Designing a nanobody against a bacterial GIY-YIG domain-containing protein

A phenylalanine on a β-strand lends its aromatic ring to the site considered here, a surface made of helices, strands and loops. The target is a bacterial GIY-YIG domain-containing protein, possibly a single domain of it, and the binder is a nanobody with the variable loops CDR1, CDR2 and CDR3.

Target sequence: MSPSTKYFVYILQATDSFLYTGTTKNLEERLERHNRGRGGKFTKGRRPLKLVYFEEFNNLRSAMQREIQVKKLSRSRKQELIDKFENSQK

Starting nanobody: QVQLVESGGGLVQAGGSLRLSCAASGRLVRTIQSGWFRQAPGKEREFVAVVIIIFDFTDYAHSVKGRFTISRDNAKNTVYLQMNSLKPEDTAVYYCAVLVREGGNNFKMYWGQGTQVTVSS

Predicted complex (target, then binder):
């Protein structure tokens, strides 16, 4: 078992400013996949996709619960998350 | 730990140009994404420009396309924003942001302290 397995809930901002939410075990691979055009229908044709938010979890259930919460947020509330994230990184 | 230092801001007349620099110090292991954001007084921080390193993909906010150019110098761990045909509405504090992979599965987004750009009419 891997007690150090990490899960990330993330937000990408598309070239048309659309915000996309996802979950992954590997942020770099997932950003590459989206930018290669293999991230699914909602990000295909909206490249480049830039990472603007991520949040770590140590188990999949917590990450999935958070992803559902974040996906339901309005654009303005997602922007509030992004702004708080940027401030916490300073 | 990485520190980002922006420079090149200042006061310029409308129509003028500035070149912003964002130099990284410390251990920058693997840069994934570099970009610029700005925040004008009383407004939310907004995206300006980005480069996705592995693909060398660039993108710009609509309001700056054709006027601003992002570029980078990997040897110097520096990213640049060339700002031409500046307008008073470009007045803001400009921040660079860098997404870094710091070994294993560890990611960190670094932000600079910001540099003021003021465009007078």
């Amino acid at each position: 078992m891997s007690p150090s397995t990490k899960y990330f809930v993330y937000i990408l901002q598309a070239t048309d400013s659309f915000l996309y939410t996802g979950t992954t075990k590997n942020l770099e691979e997932r950003l590459e996949r989206h930018n290669r055009g293999r991230g699914g229908k909602f990000t295909k044709g909206r490249r480049p996709l830039k990472l603007v938010y991520f949040e770590e979890f140590n188990n999949l259930r917590s990450a999935m619960q958070r992803e559902i919460q974040v996906k339901k947020l309005s654009r303005s509330r997602k922007q509030e998350l992004i702004d708080k994230f940027e401030n916490s990184q300073k | 730990q990485v520190q980002l230092v922006e420079s090149g801001g200042g006061l310029v007349q409308a129509g003028g140009s500035l070149r912003l620099s964002c130099a990284a110090s410390g251990r920058l292991v693997r840069t994934i994404q570099s970009g610029w954001f700005r925040q004008a007084p009383g407004k939310e921080r907004e995206f300006v420009a980005v480069v996705i390193i592995i693909f060398d993909f660039t993108d710009y906010a609509h309001s700056v396309k054709g006027r601003f150019t992002i570029s980078r110098d990997n040897a110097k761990n520096t990213v640049y924003l060339q700002m031409n045909s500046l307008k008073p509405e470009d007045t803001a504090v400009y921040y660079c942001a860098v997404l870094v992979r710091e070994g294993g599965n560890n990611f960190k987004m670094y932000w600079g302290q910001g540099t003021q750009v003021t465009v007078s009419s």

All structures and effects on binding described here are computed predictions, not laboratory measurements. Residues are numbered sequentially along each chain, not by an antibody convention. Each round edits the best design so far and is judged against it.

Round 1. Q: What does p.Asp59Arg do in the nanobody's CDR2? A: The modelled interface deteriorates. The edit replaces a short acidic side chain with a long basic one. Neither the starting design nor the variant can be placed reliably on the target, so contacts cannot explain the result. Asp59 stays.

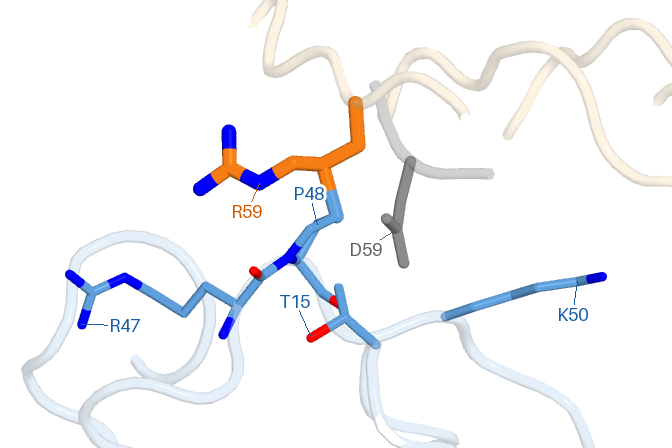
Close-up of p.Asp59Arg, with the old side chain in gray, the new one in orange, and target Thr15, Arg47, Pro48 and Lys50 in blue. Dashes in these pictures mark polar contacts in a single prediction; the text follows the consensus of the predictions, so the two can differ.

Round 2. Q: How does the design respond to p.Arg101Ile in CDR3? A: Its modelled interface deteriorates, and the edit is dropped. A positive charge gives way to a branched hydrocarbon, but the nanobody's position is uncertain both before and after, which leaves the cause unknown.

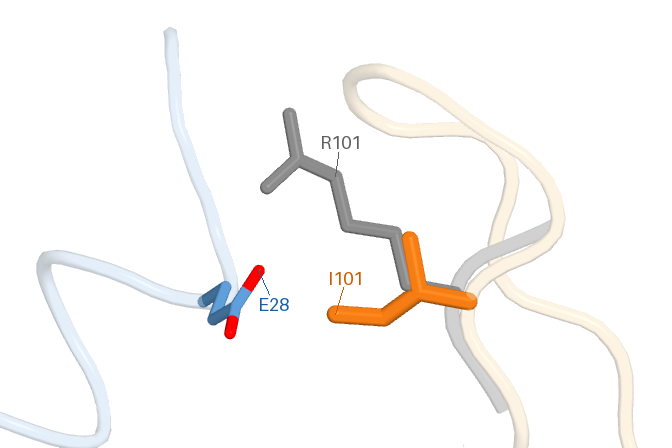
The edit p.Arg101Ile is shown with target Glu28.

Round 3. Q: What follows from combining p.Arg30Glu in CDR1, p.Phe57Met in CDR2 and p.Phe107Gln in CDR3? A: Together they make the modelled interface deteriorate. They reverse a charge and remove two aromatic rings, and there is still no dependable arrangement of the complex. No single edit can be blamed, and the starting design remains the best design so far.

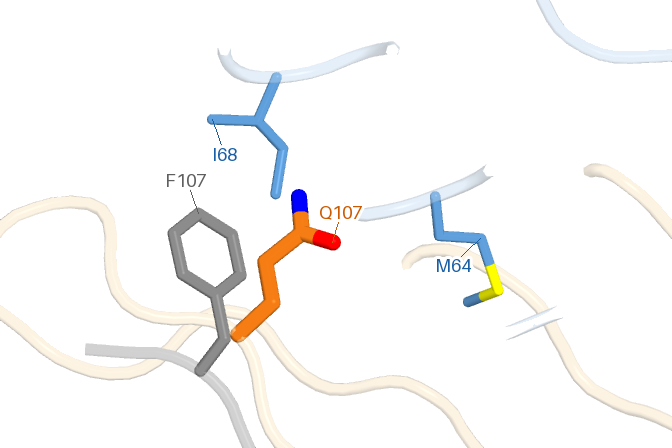
The edit p.Phe107Gln is shown with target Met64 and Ile68, the old binder superimposed on the new pose.

Round 4. Q: What is the effect of p.Ile54Ala in CDR2? A: The modelled interface improves greatly. The nanobody now takes up a definite position, with its Ala54 resting against Glu32 on a target helix. Alanine offers just a methyl group, so a reasonable inference is that the bulkier isoleucine prevents the loop from approaching this helix closely. The edit is carried forward.

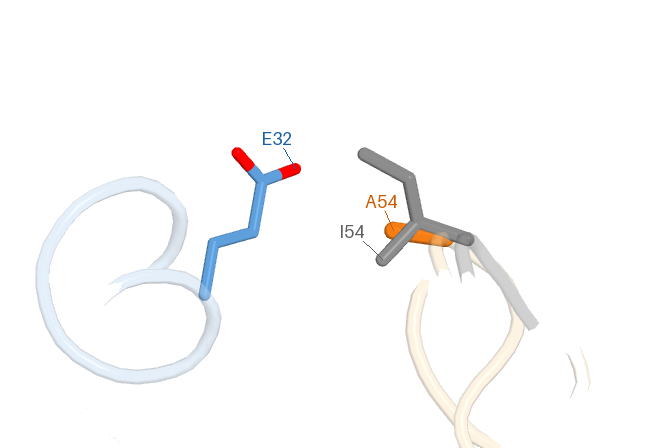
The edit p.Ile54Ala is shown with target Glu32.

Round 5. Q: How does p.Asp59Asn in CDR2 fare? A: The modelled interface deteriorates, so Asp59 is kept. The aspartate touches target Thr15 and Pro48, hydrogen-bonds to Thr15 and forms a salt bridge with target Lys50. Asparagine still touches the threonine and proline but loses both the hydrogen bond and the salt bridge. Since these side chains are nearly the same size, the charged carboxylate is probably what matters.

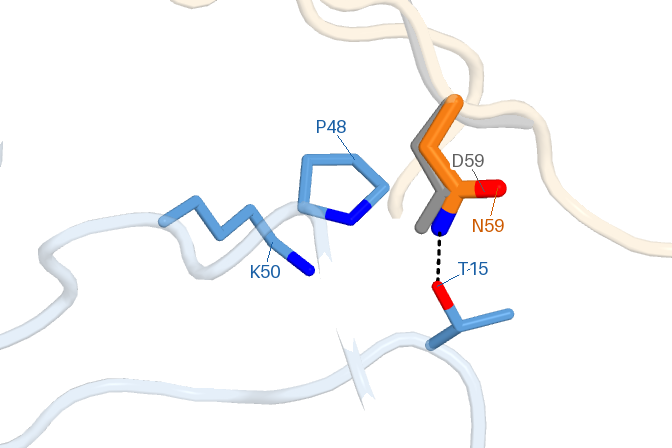
The edit p.Asp59Asn is shown with target Thr15, Pro48 and Lys50.

Round 6. Q: What happens with p.Phe55Tyr, which adds a hydroxyl to a CDR2 ring? A: The modelled interface deteriorates. Either ring lies against Glu32, Asn35 and Arg36 on the target helix, but in the variant the nanobody's Ile52 loses touch with target Asn35. The hydroxyl may nudge the loop, although the ring's own contacts offer no explanation. Phe55 stays.

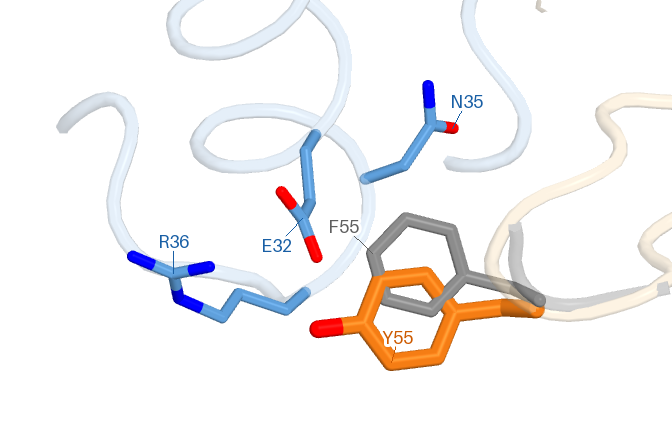
The edit p.Phe55Tyr is shown with target Glu32, Asn35 and Arg36.

Round 7. Q: Where does p.Asn105Tyr in CDR3 lead? A: To a sharp deterioration of the modelled interface. The nanobody's Asn105 touches target Phe8 and hydrogen-bonds to the backbone of target Lys25, whereas the tyrosine variant has no reliable placement at all. A compact amide plausibly meets that backbone at a distance a large ring cannot match. The edit is discarded.

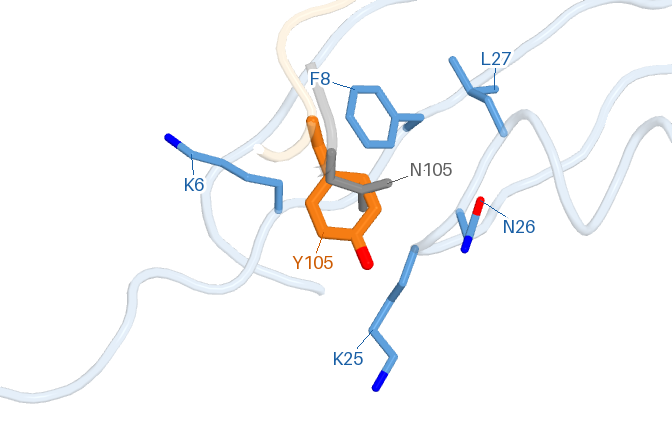
The edit p.Asn105Tyr is shown with target Lys6, Phe8, Lys25, Asn26 and Leu27.

Round 8. Q: What comes of p.Leu99Phe in CDR3? A: The modelled interface improves, and the edit is kept. Leucine reaches only target Leu51, while phenylalanine also meets target Leu27, Leu31 and Phe54. The larger nonpolar side chain appears to cover this hydrophobic patch more fully. Elsewhere in the nanobody, Phe107 gains contact with target Asn26, and Ile52 parts from target Asn35.

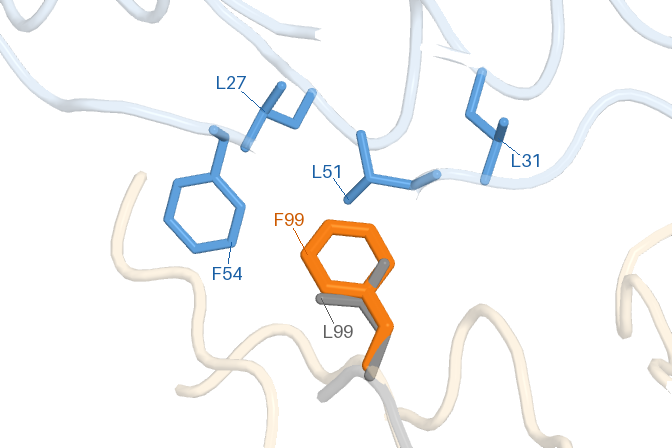
The edit p.Leu99Phe is shown with target Leu27, Leu31, Leu51 and Phe54.

Round 9. Q: What does p.Met109Arg do in CDR3? A: It makes the modelled interface deteriorate. Both side chains touch target Phe85, so the differences lie elsewhere. The nanobody's Asp59 loses its hydrogen bond to target Thr15, its Phe107 leaves target Asn26, its Phe99 trades target Leu27 for Phe85, and its Ile52 gains target Leu49. Accommodating a charge here may shift the whole nanobody. Met109 stays.

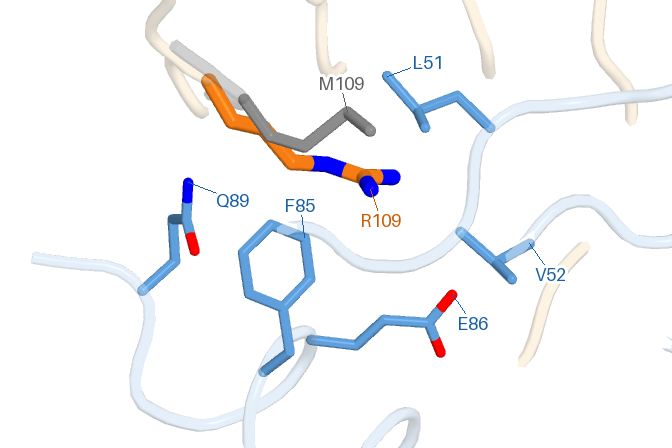
The edit p.Met109Arg is shown with target Leu51, Val52, Phe85, Glu86 and Gln89.

Round 10. Q: How does the design respond to p.Phe107Lys in CDR3? A: The modelled interface deteriorates severely. The phenylalanine lies against target Phe8, Asn26, Leu27, Glu28 and Phe54, and with lysine the nanobody's position becomes uncertain. Despite the nearby glutamate, much of this surface is nonpolar, and burying a charge against it is probably costly. The edit is dropped.

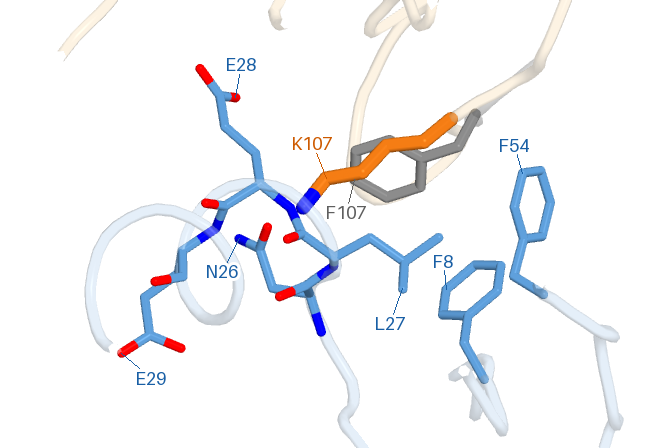
The edit p.Phe107Lys is shown with target Phe8, Asn26, Leu27, Glu28, Glu29 and Phe54, the variant superimposed on the earlier pose.

Round 11. Q: What happens when p.Ile52Val in CDR2 joins p.Phe99Tyr and p.Asn105Ser in CDR3? A: The modelled interface deteriorates greatly, and none is kept. Val52 retains target Lys50 and adds target Leu31. Tyr99 keeps target Leu51 and Phe54 but exchanges target Leu27 and Leu31 for Phe85. Ser105 only grazes target Lys6, Phe8 and Lys25, without asparagine's backbone hydrogen bond. The nanobody's Asp59 also loses its bond to target Thr15 and its contact with target Pro48. The missing hydrogen bonds may contribute, but the edits' effects cannot be separated.

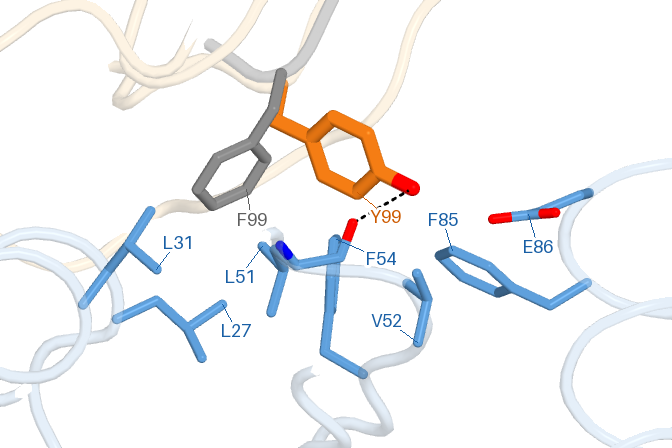
The edit p.Phe99Tyr is shown with target residues including Leu27, Leu31, Leu51, Phe54 and Phe85.

Round 12. Q: What follows from p.Ile53Arg and p.Phe57Leu in CDR2 together with p.Phe107Val in CDR3? A: The modelled interface improves greatly, and all three are carried forward. Arg53 just brushes target Glu28, where isoleucine has no lasting contact. Leu57 keeps target Asn35 and Pro48 and adds target Arg47. Val107 retains target Leu27 and Phe54, giving up target Phe8, Asn26 and Glu28. Elsewhere in the nanobody, Ile52 reaches target Leu31, Phe99 trades target Leu27 for Phe85, Asn105 gains a hydrogen bond to target Asn26, and Glu44 no longer sits near the like-charged target Asp83. Smaller nonpolar side chains may let the loops settle better, though no edit can be credited alone.

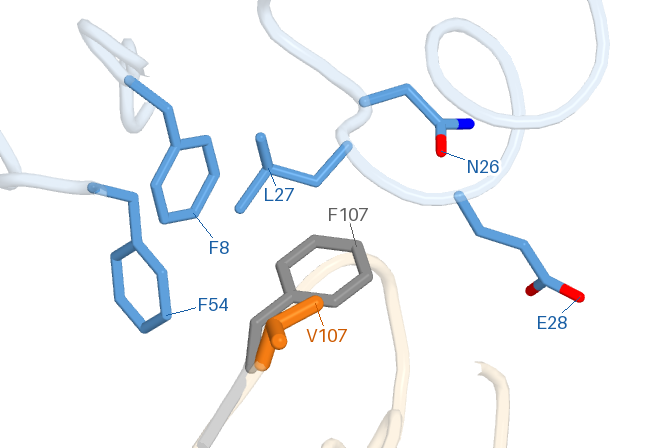
The edit p.Phe107Val is shown with target Phe8, Asn26, Leu27, Glu28 and Phe54.

Round 13. Q: What is the effect of p.Ile32Val in CDR1? A: The modelled interface deteriorates sharply. The nanobody's Ile32 rests against target Glu28, and with valine, just one carbon smaller, the complex is no longer predicted with confidence. The extra reach may matter, or isoleucine may support the loop's shape; the contact alone hardly explains so large an effect. Ile32 stays.

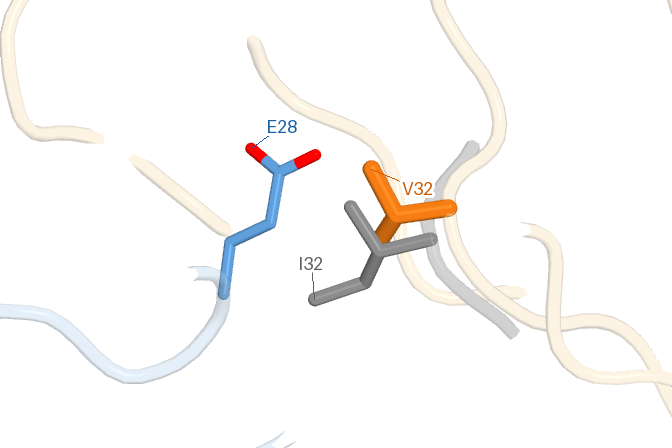
The edit p.Ile32Val is shown with target Glu28, the variant superimposed on the earlier pose.

Round 14. Q: How do p.Gln33Glu in CDR1, p.Asp59Glu in CDR2 and p.Asn105Asp in CDR3 fare together? A: The modelled interface deteriorates severely, and the set is discarded. Before the edits, Gln33 touches target Lys50 and Leu51 and hydrogen-bonds to the latter's backbone. Asp59 bonds to target Thr15 and touches target Pro48, while Asn105 bonds to target Asn26 and the backbone of target Lys25. The variant cannot be placed reliably. Turning amides into carboxylates removes hydrogen-bond donors, which is one possible cause, and the longer acid at position 59 is another.

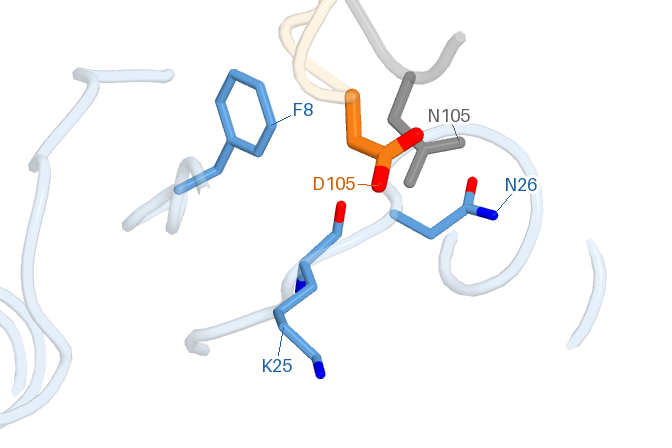
The edit p.Asn105Asp is shown with target Phe8, Lys25 and Asn26, the variant superimposed on the earlier pose.

Round 15. Q: What comes of p.Arg53Glu and p.Leu57Ile in CDR2 with p.Asn105Asp in CDR3? A: A large deterioration of the modelled interface, so none is kept. In the best design so far, Arg53 skims target Glu28, Leu57 meets target Asn35, Arg47 and Pro48, and Asn105 bonds to the target loop at Lys25 and Asn26. The variant has no trustworthy position. Its Glu53 might repel target Glu28, and Asp105 is suspect because it also features in round 14, but neither is tested alone.

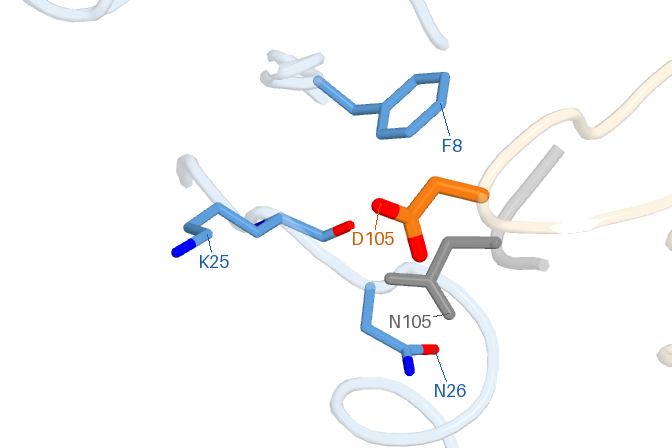
The edit p.Asn105Asp is shown with target Phe8, Lys25 and Asn26.

Round 16. Q: What happens with p.Arg30Lys in CDR1, p.Leu57Phe in CDR2 and p.Arg101Lys in CDR3? A: The modelled interface deteriorates, and the edits are dropped. Both arginines form salt bridges with target Glu28. Lys30 keeps its bridge but loses the close packing, while Lys101 touches the glutamate without a bridge. Phe57 retains target Asn35 and Pro48 but loses target Arg47. The nanobody's Phe55 also leaves target Asn35, and its Asp59 loses the bond to target Thr15 and contact with target Pro48. Arginine's broad charged group may suit the glutamate better, but the edit at position 57 could equally be responsible.

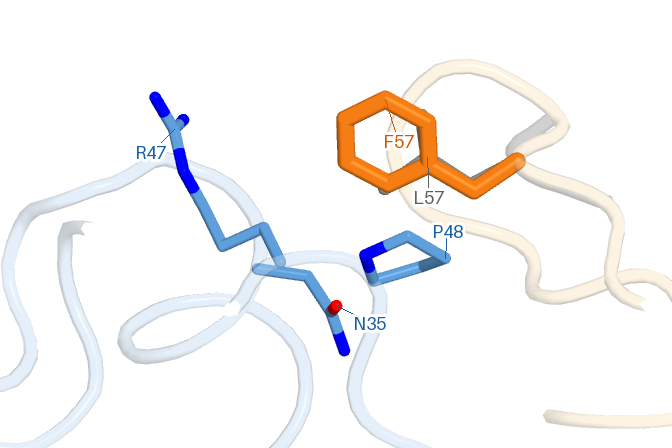
The edit p.Leu57Phe is shown with target Asn35, Arg47 and Pro48.

The overall best design comes from round 12 and carries p.Ile53Arg, p.Ile54Ala, p.Phe57Leu, p.Leu99Phe and p.Phe107Val. Its modelled interface improves greatly on the start and is predicted with confidence.

Final nanobody: QVQLVESGGGLVQAGGSLRLSCAASGRLVRTIQSGWFRQAPGKEREFVAVVIRAFDLTDYAHSVKGRFTISRDNAKNTVYLQMNSLKPEDTAVYYCAVFVREGGNNVKMYWGQGTQVTVSS

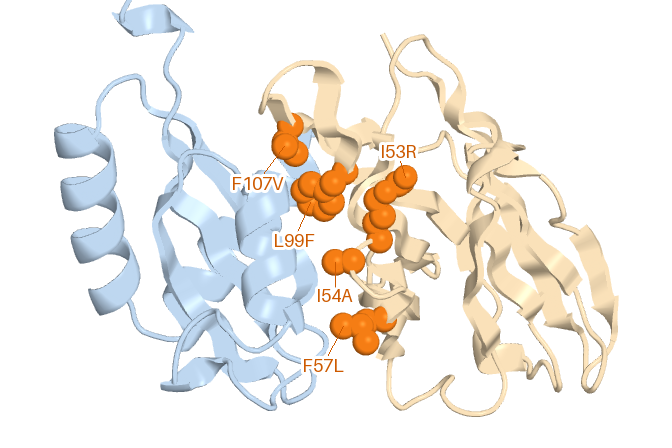
The whole final complex is shown with the target in pale blue, the binder in pale orange, and side chains that differ from the start as orange spheres.

What does this target want from a binder? The predictions favor nonpolar cover for target Leu27, Leu51, Phe54 and Phe85, supplied by the nanobody's Phe99, Val107 and Met109. In CDR2 they favor a small Ala54 against target Glu32, with Phe55 and Leu57 beside target Asn35. Among the retained edits, only those at positions 54 and 99 show their benefit in isolation.

Around this core, the predictions favor well-matched polar groups. The nanobody's Arg30 and Arg101 pair with target Glu28, which its Ile32 also touches. Its Gln33 and Asn105 offer amides to the target backbone, and its Asp59 offers a short acid to target Thr15. The framework contributes too, with Arg45, Tyr95 and Trp111 meeting the target's C-terminal stretch.

The predictions disfavor positive charge at nanobody positions 107 and 109, isoleucine's bulk at 54, tyrosine at 55 or 105, a shorter side chain at 32, and loss of the acid at 59. New acids at 33, 53 and 105, and lysines at 30 and 101, also look unpromising, although that evidence comes only from combined edits.